# Reshaping a nanobody against a bacterial ferredoxin domain

The nanobody in this study covers two helical stretches and the neighbouring loops of a (2Fe-2S) ferredoxin domain-containing protein from Actinomycetes. This surface offers a cluster of aspartates, hydrophobic footholds on a phenylalanine and a leucine, and a loop with backbone available for hydrogen bonds.

Target sequence: MRDYVTVCRGCCCGTVKKHPDFDHEHQLARLRELAAGSGGRLSVRTADCLDACESSNVLVVKPRGQQPVWLGFALDDGVVDDVASWLEEGGPLPERLALNRVSPPKPVKKSKRK

Starting nanobody: EVQLVESGGGLVQPGGSLRLSCAASGFTSNILILSWVRQAPGKGLEWVATIAVISGFIDYVDSVKGRFTISRDNAKKSLYLQMNSLRAEDTAVYYCAALESTGGPGGSRPTYRGQGTLVTVSS

Computed backbone of the complex, before any changes:
């Protein structure tokens, strides 16, 4: 089982146009470094659009054995540090990340049934 | 120096209403988001509502949608939480919290939380 972090990089996420004072590439590079040093326990990927532009930048974090948590307004390096510690220690969402929590967007229905 | 001061808590019967206020001062840079979080007795901190300062985007935890309204007053530098149709499970210490937009490489997270105001919903 792995931990997953999905980084929104599309739509308006991770762009200097919307967030010019933040180093978006540094954020992604730090997450990729964590994954590379994890021995395969952390997988980091990007997604073109998570349909959460109002909360950009967005990280979706899925700790092993837990449901995904959507973290919006991820516009500082401290968020990366807090996520790394959380995944290393396990357990519930740390209080420091509670302010970044947002609702997931409504699910896109994949069929007209169910 | 950054200060967040909550007020408006108290004892109320189920179905009643309260309005919480948060006076914000001392911020030297743009506030990115303002939030209400709460802690019920014996439980962890629960996110309740957020307002993004520049865009006006608002989000709520599902359990309070339709009952709680977050708002702010630009002139007074204040954040509010109107709580209607209160239930016993809303009993908690409510905290006003802020995230500044000054985050950058290698920095500490610039987050702030007030001292809290107690809301008790009981018959």
């Amino acid at each position: 089982m792995r931990d997953y972090v999905t980084v929104c990089r599309g739509c308006c996420c991770g762009t200097v146009k919307k967030h010019p004072d933040f180093d978006h590439e540094h954020q992604l590079a730090r997450l990729r470094e964590l994954a590379a040093g994890s021995g395969g326990r952390l997988s980091v990927r990007t997604a073109d659009c998570l349909d959460a532009c109002e909360s950009s930048n967005v990280l979706v974090v899925k700790p092993r054995g837990q449901q995904p948590v959507w973290l919006g307004f991820a516009l500082d390096d401290g968020v990366v540090d807090d996520v790394a510690s959380w995944l290393e220690e396990g357990g519930p969402l740390p209080e420091r990340l509670a302010l970044n929590r947002v609702s997931p967007p409504k699910p896109v229905k994949k069929s007209k049934r169910k | 120096e950054v200060q967040l001061v909550e007020s408006g808590g108290g004892l109320v019967q189920p179905g009643g209403s309260l309005r919480l206020s948060c006076a914000a001062s001392g911020f030297t840079s743009n506030i990115l988001i303002l939030s209400w979080v709460r802690q019920a007795p014996g439980k962890g901190l629960e996110w309740v509502a957020t307002i993004a300062v520049i865009s006006g985007f608002i989000d709520y935890v599902d359990s309070v949608k339709g009952r709680f309204t977050i708002s702010r007053d630009n002139a007074k530098k204040s954040l509010y939480l109107q709580m209607n149709s209160l239930r016993a499970e809303d009993t908690a210490v409510y905290y006003c919290a802020a995230l500044e937009s000054t985050g950058g490489p290698g920095g500490s997270r610039p987050t702030y939380r007030g001292q809290g105001t107690l809301v008790t919903v009981s018959s």

All structures and binding changes described here are computational predictions, not experimental observations. Residues are numbered sequentially along each chain, without an antibody numbering scheme.

At the start, binder Leu32 and Ile33 in CDR1 and Ala52 and Phe57 in CDR2 gather around target Phe73. Binder Asp59 and Tyr60 hydrogen-bond to target Ser103, while framework residues Leu45 and Trp47 rest on target Glu95 and Val102, respectively. In CDR3, Ala97 meets target Leu99, and Arg109 reaches target Asp76 and Asp82. Each variant is built from the current lead, the best design so far, and compared with it.

## 1. Pro110 to Arg

Changing Pro110 to Arg in CDR3 is expected to enhance affinity, and this variant becomes the current lead. Neither residue holds a steady contact with the target, but binder Leu99 now packs against target Leu99, and binder Ser101 hydrogen-bonds to target Asp76. Removing proline's backbone constraint may let the loop settle more favorably.

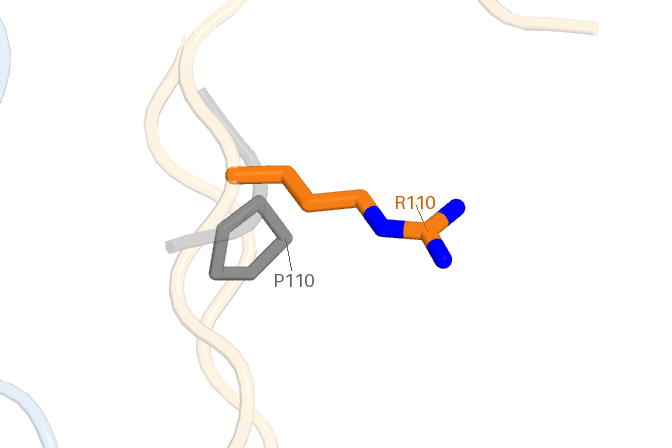
Pro110 to Arg, with the old side chain gray and the new one orange; target residues, blue in other close-ups, are too distant to be drawn. Each close-up shows one of several predicted models, with close polar atoms joined by dashes; a bond that most other predictions lack is treated as absent in the text.

## 2. Arg109 to Ile

With Arg109 to Ile in CDR3, the design ranks far lower. The arginine forms salt bridges with target Asp76 and Asp82, lies against Gly78 and Val79, and hydrogen-bonds to Asn100 and the Arg96 backbone. The variant has no reliable predicted pose, plausibly because a short, branched hydrocarbon can supply none of those polar interactions.

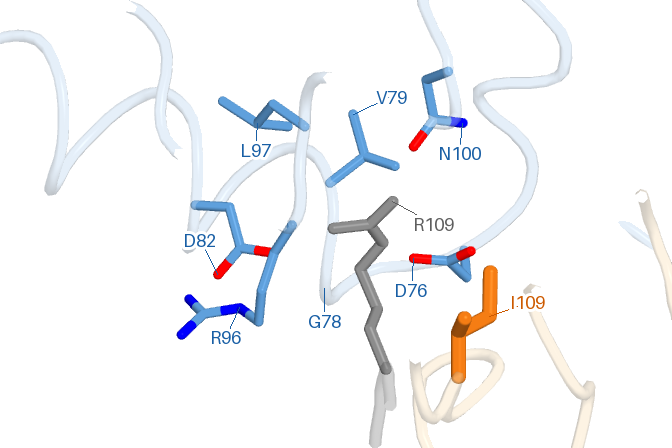
Arg109 to Ile among target Asp76, Gly78, Val79, Asp82, Arg96 and Asn100.

## 3. Phe57 to His and Gly106 to Lys

Pairing Phe57 to His in CDR2 with Gly106 to Lys in CDR3 is expected to reduce affinity. Phe57 covers target Glu54, Ser55 and Phe73, whereas the smaller, more polar histidine keeps only Glu54. Lys106 finds no stable partner, and binder Ser101 loses its bond to target Asp76. Lost aromatic packing is a reasonable explanation, though either substitution could contribute.

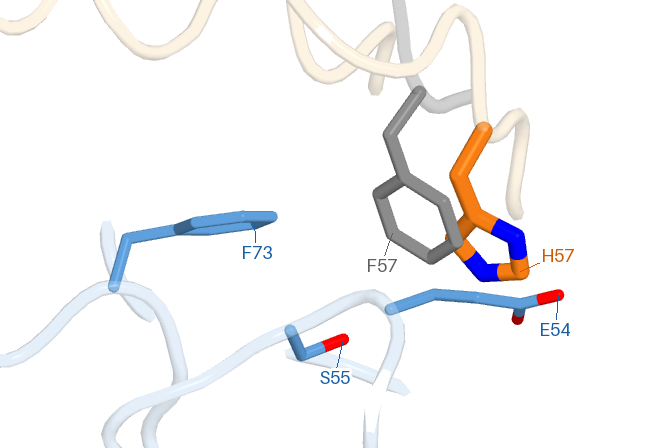
Phe57 to His beside target Glu54, Ser55 and Phe73.

## 4. Ala98 to Tyr, Leu99 to Val and Arg109 to Lys

The CDR3 combination of Ala98 to Tyr, Leu99 to Val and Arg109 to Lys ranks far worse. The binder can no longer be placed with confidence. Tyrosine adds bulk where alanine grazes target Leu99, valine shortens a side chain resting on that same leucine, and lysine alters the polar network around target Asp82. Their effects cannot be separated here.

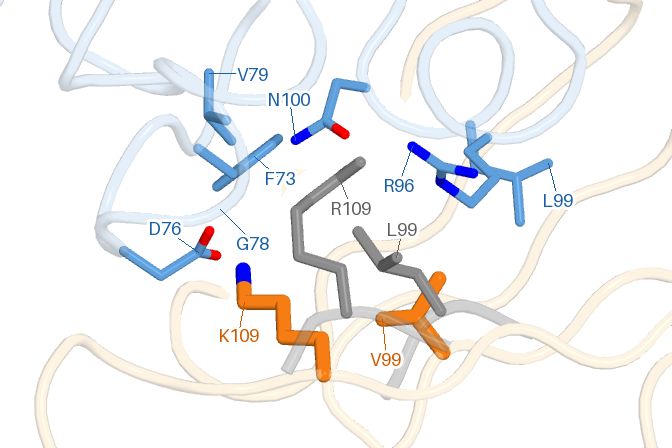
Arg109 to Lys and Leu99 to Val, with target Phe73, Asp76, Arg96, Leu99 and Asn100.

## 5. Ile33 to Glu, Phe57 to Arg and Asp59 to Gln

Together, Ile33 to Glu, Phe57 to Arg and Asp59 to Gln are expected to reduce affinity sharply. No dependable pose emerges. In the current lead, Ile33 and Phe57 give target Phe73 nonpolar neighbours, and charged replacements would probably be costly to bury there. Glutamine may also disturb the bonds that Asp59 makes to target Ser103.

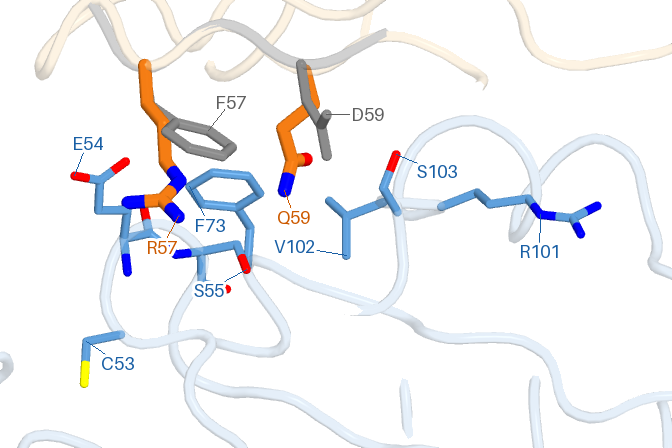
Phe57 to Arg and Asp59 to Gln near target Glu54, Phe73, Val102 and Ser103.

## 6. Ile33 to Pro, Ile54 to Asp and Ile58 to Lys

A variant carrying Ile33 to Pro, Ile54 to Asp and Ile58 to Lys ranks much lower. Its placement on the target is uncertain. Of these isoleucines, only Ile33 has a steady target partner, Phe73. Proline could distort CDR1 at that contact, while the new charges could unsettle CDR2.

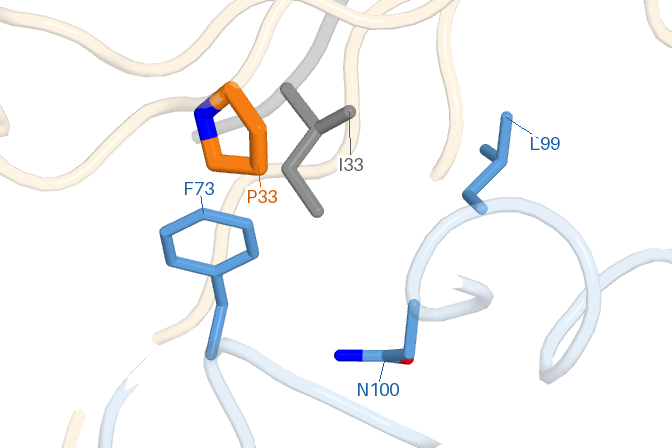
Ile33 to Pro with target Phe73, Leu99 and Asn100.

## 7. Pro105 to Tyr

Pro105 to Tyr in CDR3 leaves the ranking essentially unchanged, so it is not kept. Proline only brushes target Asp77, whereas tyrosine reaches target His26, and binder Lys65 gains a hydrogen bond to target Ser103. Extra contacts do not necessarily improve predicted binding.

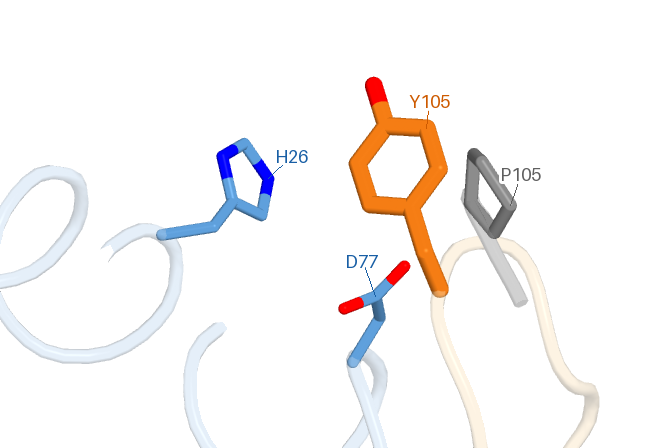
Pro105 to Tyr alongside target His26 and Asp77.

## 8. Ile33 to Tyr, Phe57 to Glu and Ala97 to Lys

Combining Ile33 to Tyr, Phe57 to Glu and Ala97 to Lys gives a design that ranks far worse. Without a trustworthy pose, only the old contacts offer clues. Glutamate would put negative charge beside target Glu54 and remove a ring from target Phe73. Lysine would bring a long, charged chain against target Leu99, and tyrosine might crowd Phe73.

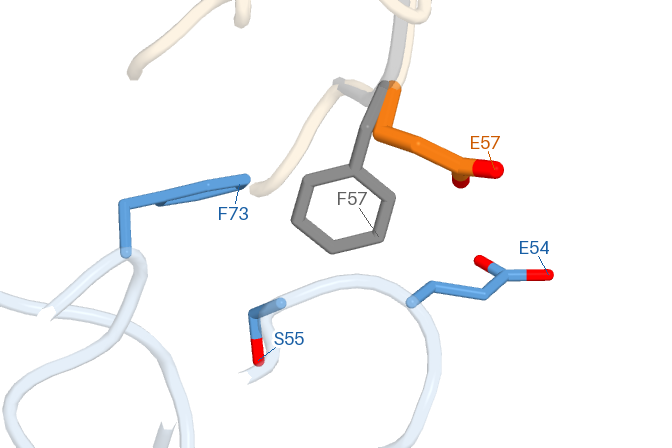
Phe57 to Glu next to target Glu54, Ser55 and Phe73.

## 9. Asp59 to His

After Asp59 to His in CDR2, the design ranks about the same, and the current lead stays. Histidine keeps the hydrogen bond to the target Ser103 backbone, loses the one to its side chain, and leans on Val102. The pose shifts: CDR1 gains contacts with target Asp76, Leu99 and Asn100, while binder Leu45, Trp47 and Tyr60 lose contacts. The gains and losses appear to cancel.

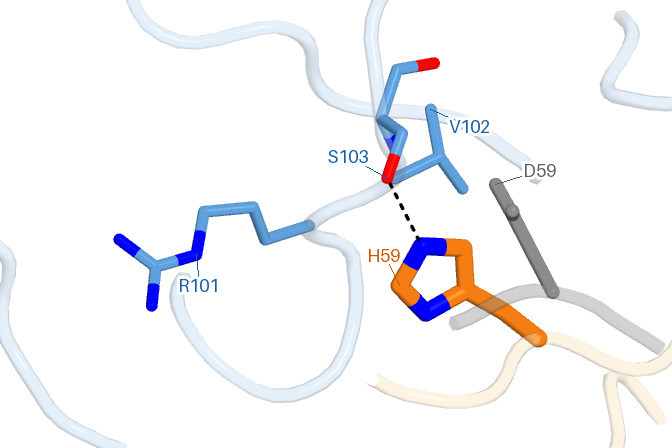
Asp59 to His by target Arg101, Val102 and Ser103.

## 10. Ala98 to Leu and Gly104 to Lys

Ala98 to Leu with Gly104 to Lys, both in CDR3, ranks lower. Despite its size, Leu98 still only skims target Leu99, and Lys104 hardly reaches target Asp21. Binder Ile33 gains packing on target Leu99 and Asn100, but the contacts that binder Leu99 and Ser101 acquired in variant 1 disappear, suggesting a less well seated CDR3.

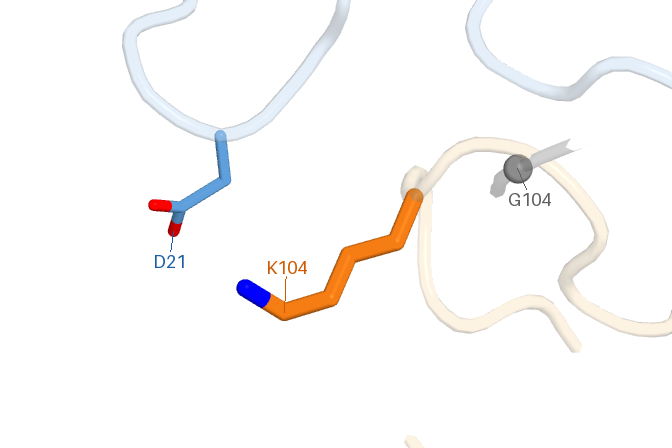
Gly104 to Lys near target Asp21.

## 11. Ala52 to Tyr and Arg109 to Gln

A large reduction in affinity is expected from Ala52 to Tyr plus Arg109 to Gln. The complex cannot be modelled convincingly. Ala52 already touches target Phe73, so a tyrosine ring may not fit, and neutral glutamine cannot replace arginine's salt bridges to target Asp76 and Asp82.

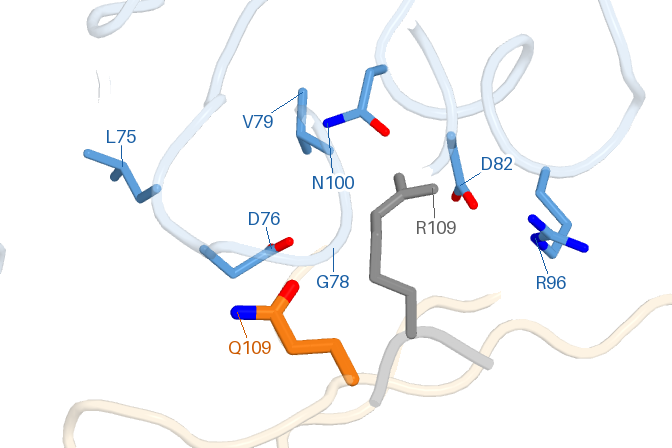
Arg109 to Gln amid target Asp76, Val79, Asp82, Arg96 and Asn100.

## 12. Ile33 to Leu and Gly104 to Tyr

The variant with Ile33 to Leu and Gly104 to Tyr ranks higher and becomes the current lead. Leucine preserves the hydrophobic contact with target Phe73. Where glycine merely grazes target Asp77, tyrosine spreads over Phe22, Asp23 and Asp76, and binder Ser101 adds packing against Asp76. The broader contact may help, but neither substitution is tested alone.

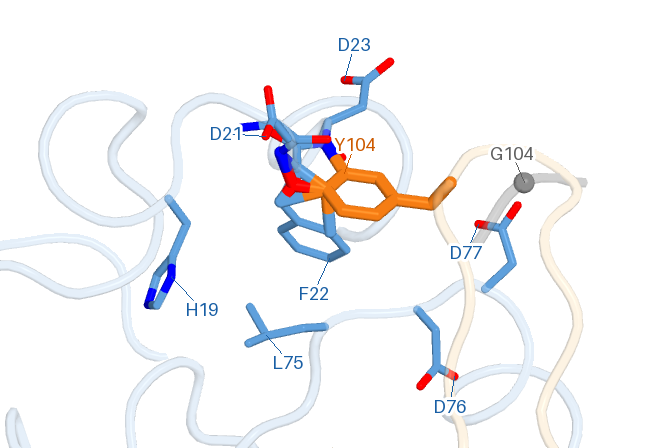
Gly104 to Tyr with target residues including Phe22, Asp23, Asp76 and Asp77.

## 13. Arg109 to Lys

On its own, Arg109 to Lys ranks worse. Lysine retains the salt bridge to target Asp82 and the hydrogen bonds to Asn100 and the Arg96 backbone. It gives up the Asp76 salt bridge and the packing on Gly78 and Val79, and binder Ser101 loses its bond to Asp76. In this loop, arginine's broad guanidinium group seems to span the target aspartates better than lysine's single amino group.

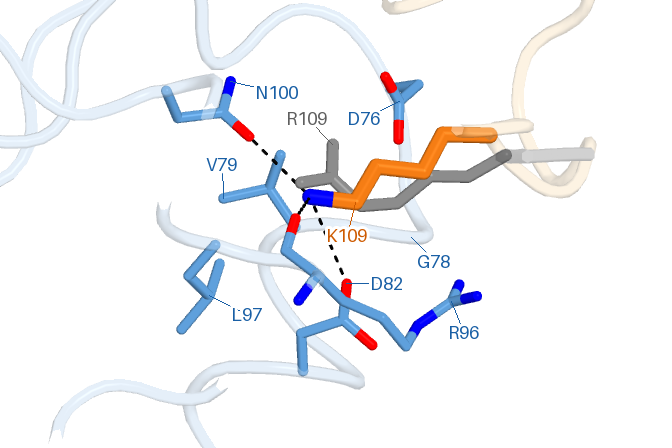
Arg109 to Lys surrounded by target Asp76, Gly78, Val79, Asp82, Arg96 and Asn100.

## 14. Ser55 to Asp, Tyr104 to Gly and Ser108 to Thr

Jointly, Ser55 to Asp, Tyr104 to Gly and Ser108 to Thr are expected to enhance affinity, and all are carried forward. In CDR2, Asp55 forms a salt bridge with target Lys18, where serine had no steady partner. Thr108 lightly touches target Asp76, while binder Leu33 and Phe57 pick up target Asn100 and Val102, respectively.

The tyrosine's contacts vanish, so they are dispensable in this combination. The new charge pair is a plausible source of the gain, although it is not isolated.

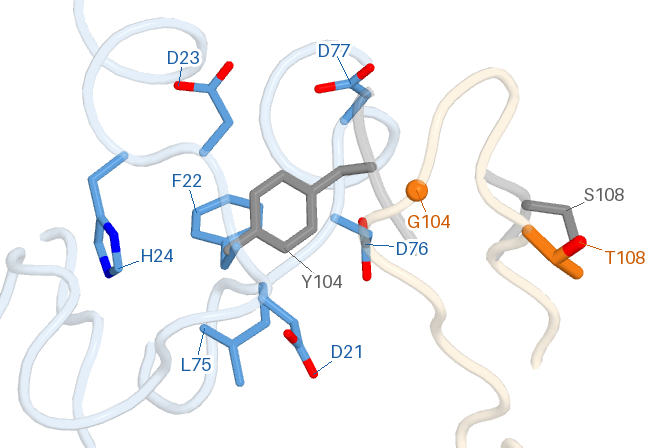
Tyr104 to Gly and Ser108 to Thr, with target Phe22, Asp23, Asp76 and Asp77.

## 15. Gly107 to Asn, Arg109 to Lys and Thr111 to Val

With Gly107 to Asn, Arg109 to Lys and Thr111 to Val in CDR3, the design ranks better and takes over as the current lead. Unlike glycine, Asn107 engages the target's acidic helix, resting on Gly78 and hydrogen-bonding to Asp81. Val111 keeps threonine's contact with target Leu99 using a wholly nonpolar side chain.

Lys109 again pairs with target Asp82 and lacks the Asp76 salt bridge. Now, however, its backbone hydrogen-bonds to Asp76, as do the backbone and side chain of binder Thr108. This rearranged network may offset the cost of lysine seen in variant 13.

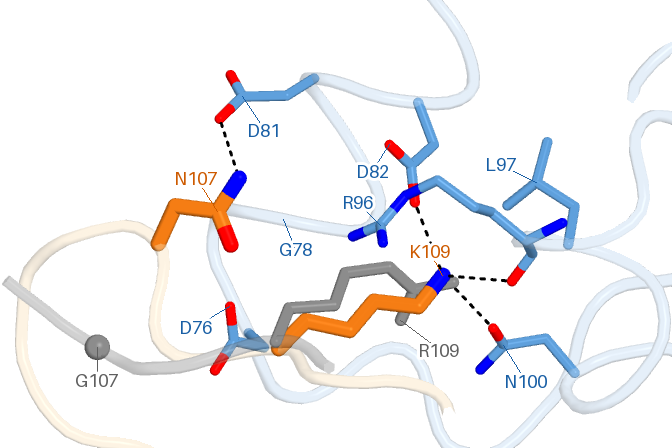
Arg109 to Lys and Gly107 to Asn against target Asp76, Gly78, Asp81, Asp82 and Asn100.

## 16. Phe57 to Val, Lys109 to Arg and Arg110 to Phe

Introducing Phe57 to Val, Lys109 to Arg and Arg110 to Phe is expected to reduce affinity. Valine still meets target Glu54 and Phe73 but misses Ser55. Arg109 regains the salt bridge to target Asp76 while losing the backbone bond to it, and Phe110 has no lasting contact. Although CDR1 gains packing, hydrogen bonds from binder Asp59 to target Ser103 and binder Gly106 to target Asp77 are lost, so the cost may be spread across the interface.

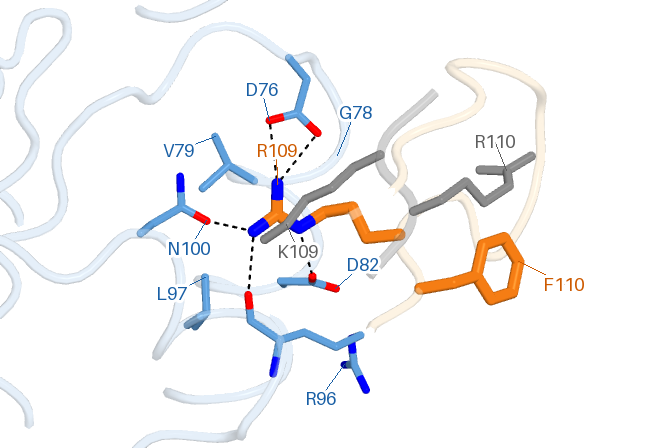
Lys109 to Arg and Arg110 to Phe, with target Asp76, Val79, Asp82 and Arg96.

## 17. Ser35 to Leu, Ala52 to Phe and Thr108 to Lys

The set of Ser35 to Leu, Ala52 to Phe and Thr108 to Lys ranks far lower. No credible pose is found. Each substitution enlarges a residue close to the target: Ser35 near Leu99, Ala52 against Phe73, and Thr108 bonded to Asp76. As in variant 11, a ring at binder position 52 may cause crowding, but again other changes accompany it.

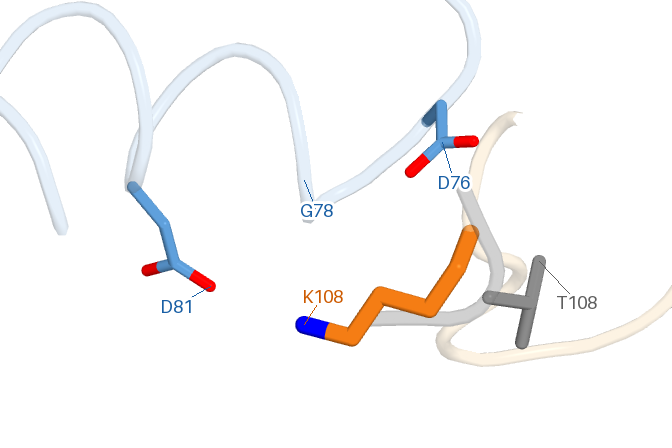
Thr108 to Lys beside target Asp76, Gly78 and Asp81.

## 18. Thr50 to Val

Thr50 to Val in CDR2 is expected to reduce affinity greatly. Both residues make only glancing contact with target Leu99 and Arg101, and binder Leu33 and Phe57 even gain packing. The contacts do not explain this result. Since valine replaces a hydroxyl with a methyl group, that hydroxyl may have a structural role within the nanobody.

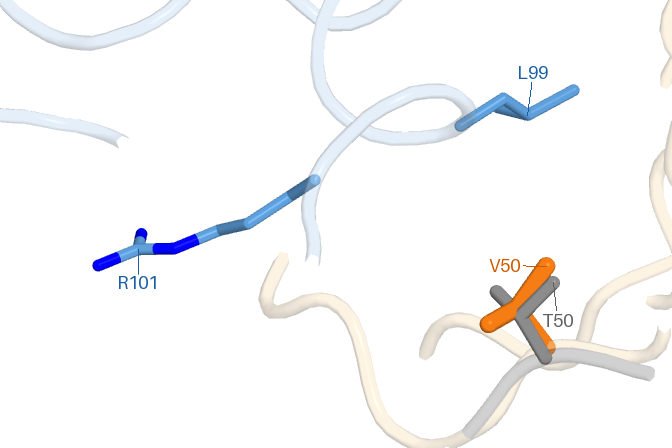
Thr50 to Val near target Leu99 and Arg101.

## 19. Phe57 to Tyr, Lys109 to Arg and Val111 to Thr

The variant combining Phe57 to Tyr, Lys109 to Arg and Val111 to Thr ranks much worse. Tyrosine keeps phenylalanine's partners. Arginine restores the salt bridge to target Asp76 but sits near the like charge of target Arg96, as it did in earlier leads. Thr111 scarcely reaches target Leu99, binder Asn107 lets go of target Gly78 and Asp81, and binder Trp47 leaves target Val102. Arginine may suit the remodelled loop poorly, though either added hydroxyl could also matter.

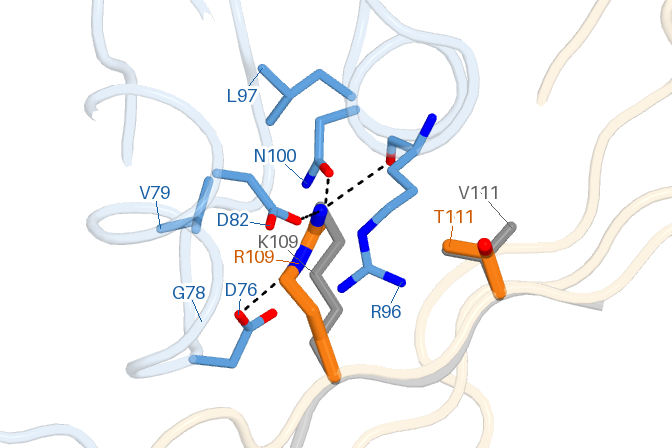
Lys109 to Arg and Val111 to Thr, with target Asp76, Gly78, Asp82, Arg96 and Asn100.

## The resulting design and what the target favors

Variant 15 is the best design overall and ranks far higher than the starting nanobody. It carries Ile33 to Leu, Ser55 to Asp, Gly107 to Asn, Ser108 to Thr, Arg109 to Lys, Pro110 to Arg and Thr111 to Val, and its interface is predicted with confidence.

Final nanobody: EVQLVESGGGLVQPGGSLRLSCAASGFTSNILLLSWVRQAPGKGLEWVATIAVIDGFIDYVDSVKGRFTISRDNAKKSLYLQMNSLRAEDTAVYYCAALESTGGPGNTKRVYRGQGTLVTVSS

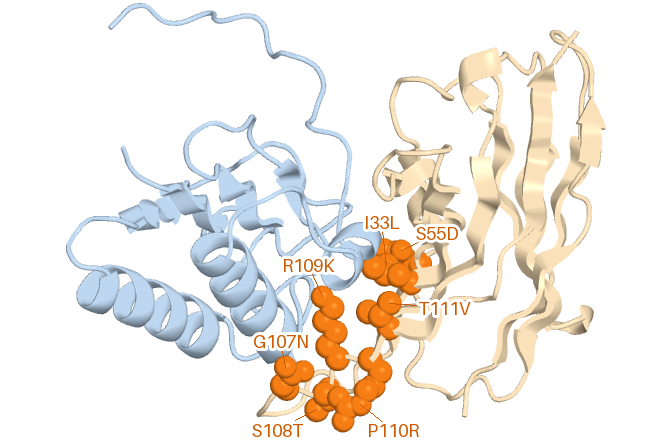
The whole final complex, with the target pale blue, the binder pale orange and the side chains that differ from the start as orange spheres.

At the target's acidic patch, the predictions favor a long, positive side chain at binder position 109, reaching target Asp82, Asn100 and the Arg96 backbone. Arginine wins the direct comparison, while lysine serves in the best design alongside Asn107, Thr108 and Val111. Polar residues at binder positions 101, 107 and 108 add hydrogen bonds to target Asp76 and Asp81. At position 110, arginine is preferred to proline, apparently through an indirect effect.

Around target Phe73, the favored designs have leucine or isoleucine at binder position 33, a small alanine at 52 and phenylalanine at 57. Target Leu99 likewise gets nonpolar partners in binder Ala97, Leu99 and Val111. Beyond these patches, binder Asp55 pairs with target Lys18, Asp59 and Tyr60 hold target Ser103, and framework Leu45, Trp47 and Arg113 cover target Glu95, Arg101 and Val102.

The predictions argue against removing the charge at binder position 109 or replacing Thr50 with valine. With less certainty, because the substitutions come in groups, they also discourage charges beside target Phe73 and Leu99 and bulky residues at binder positions 52 and 98.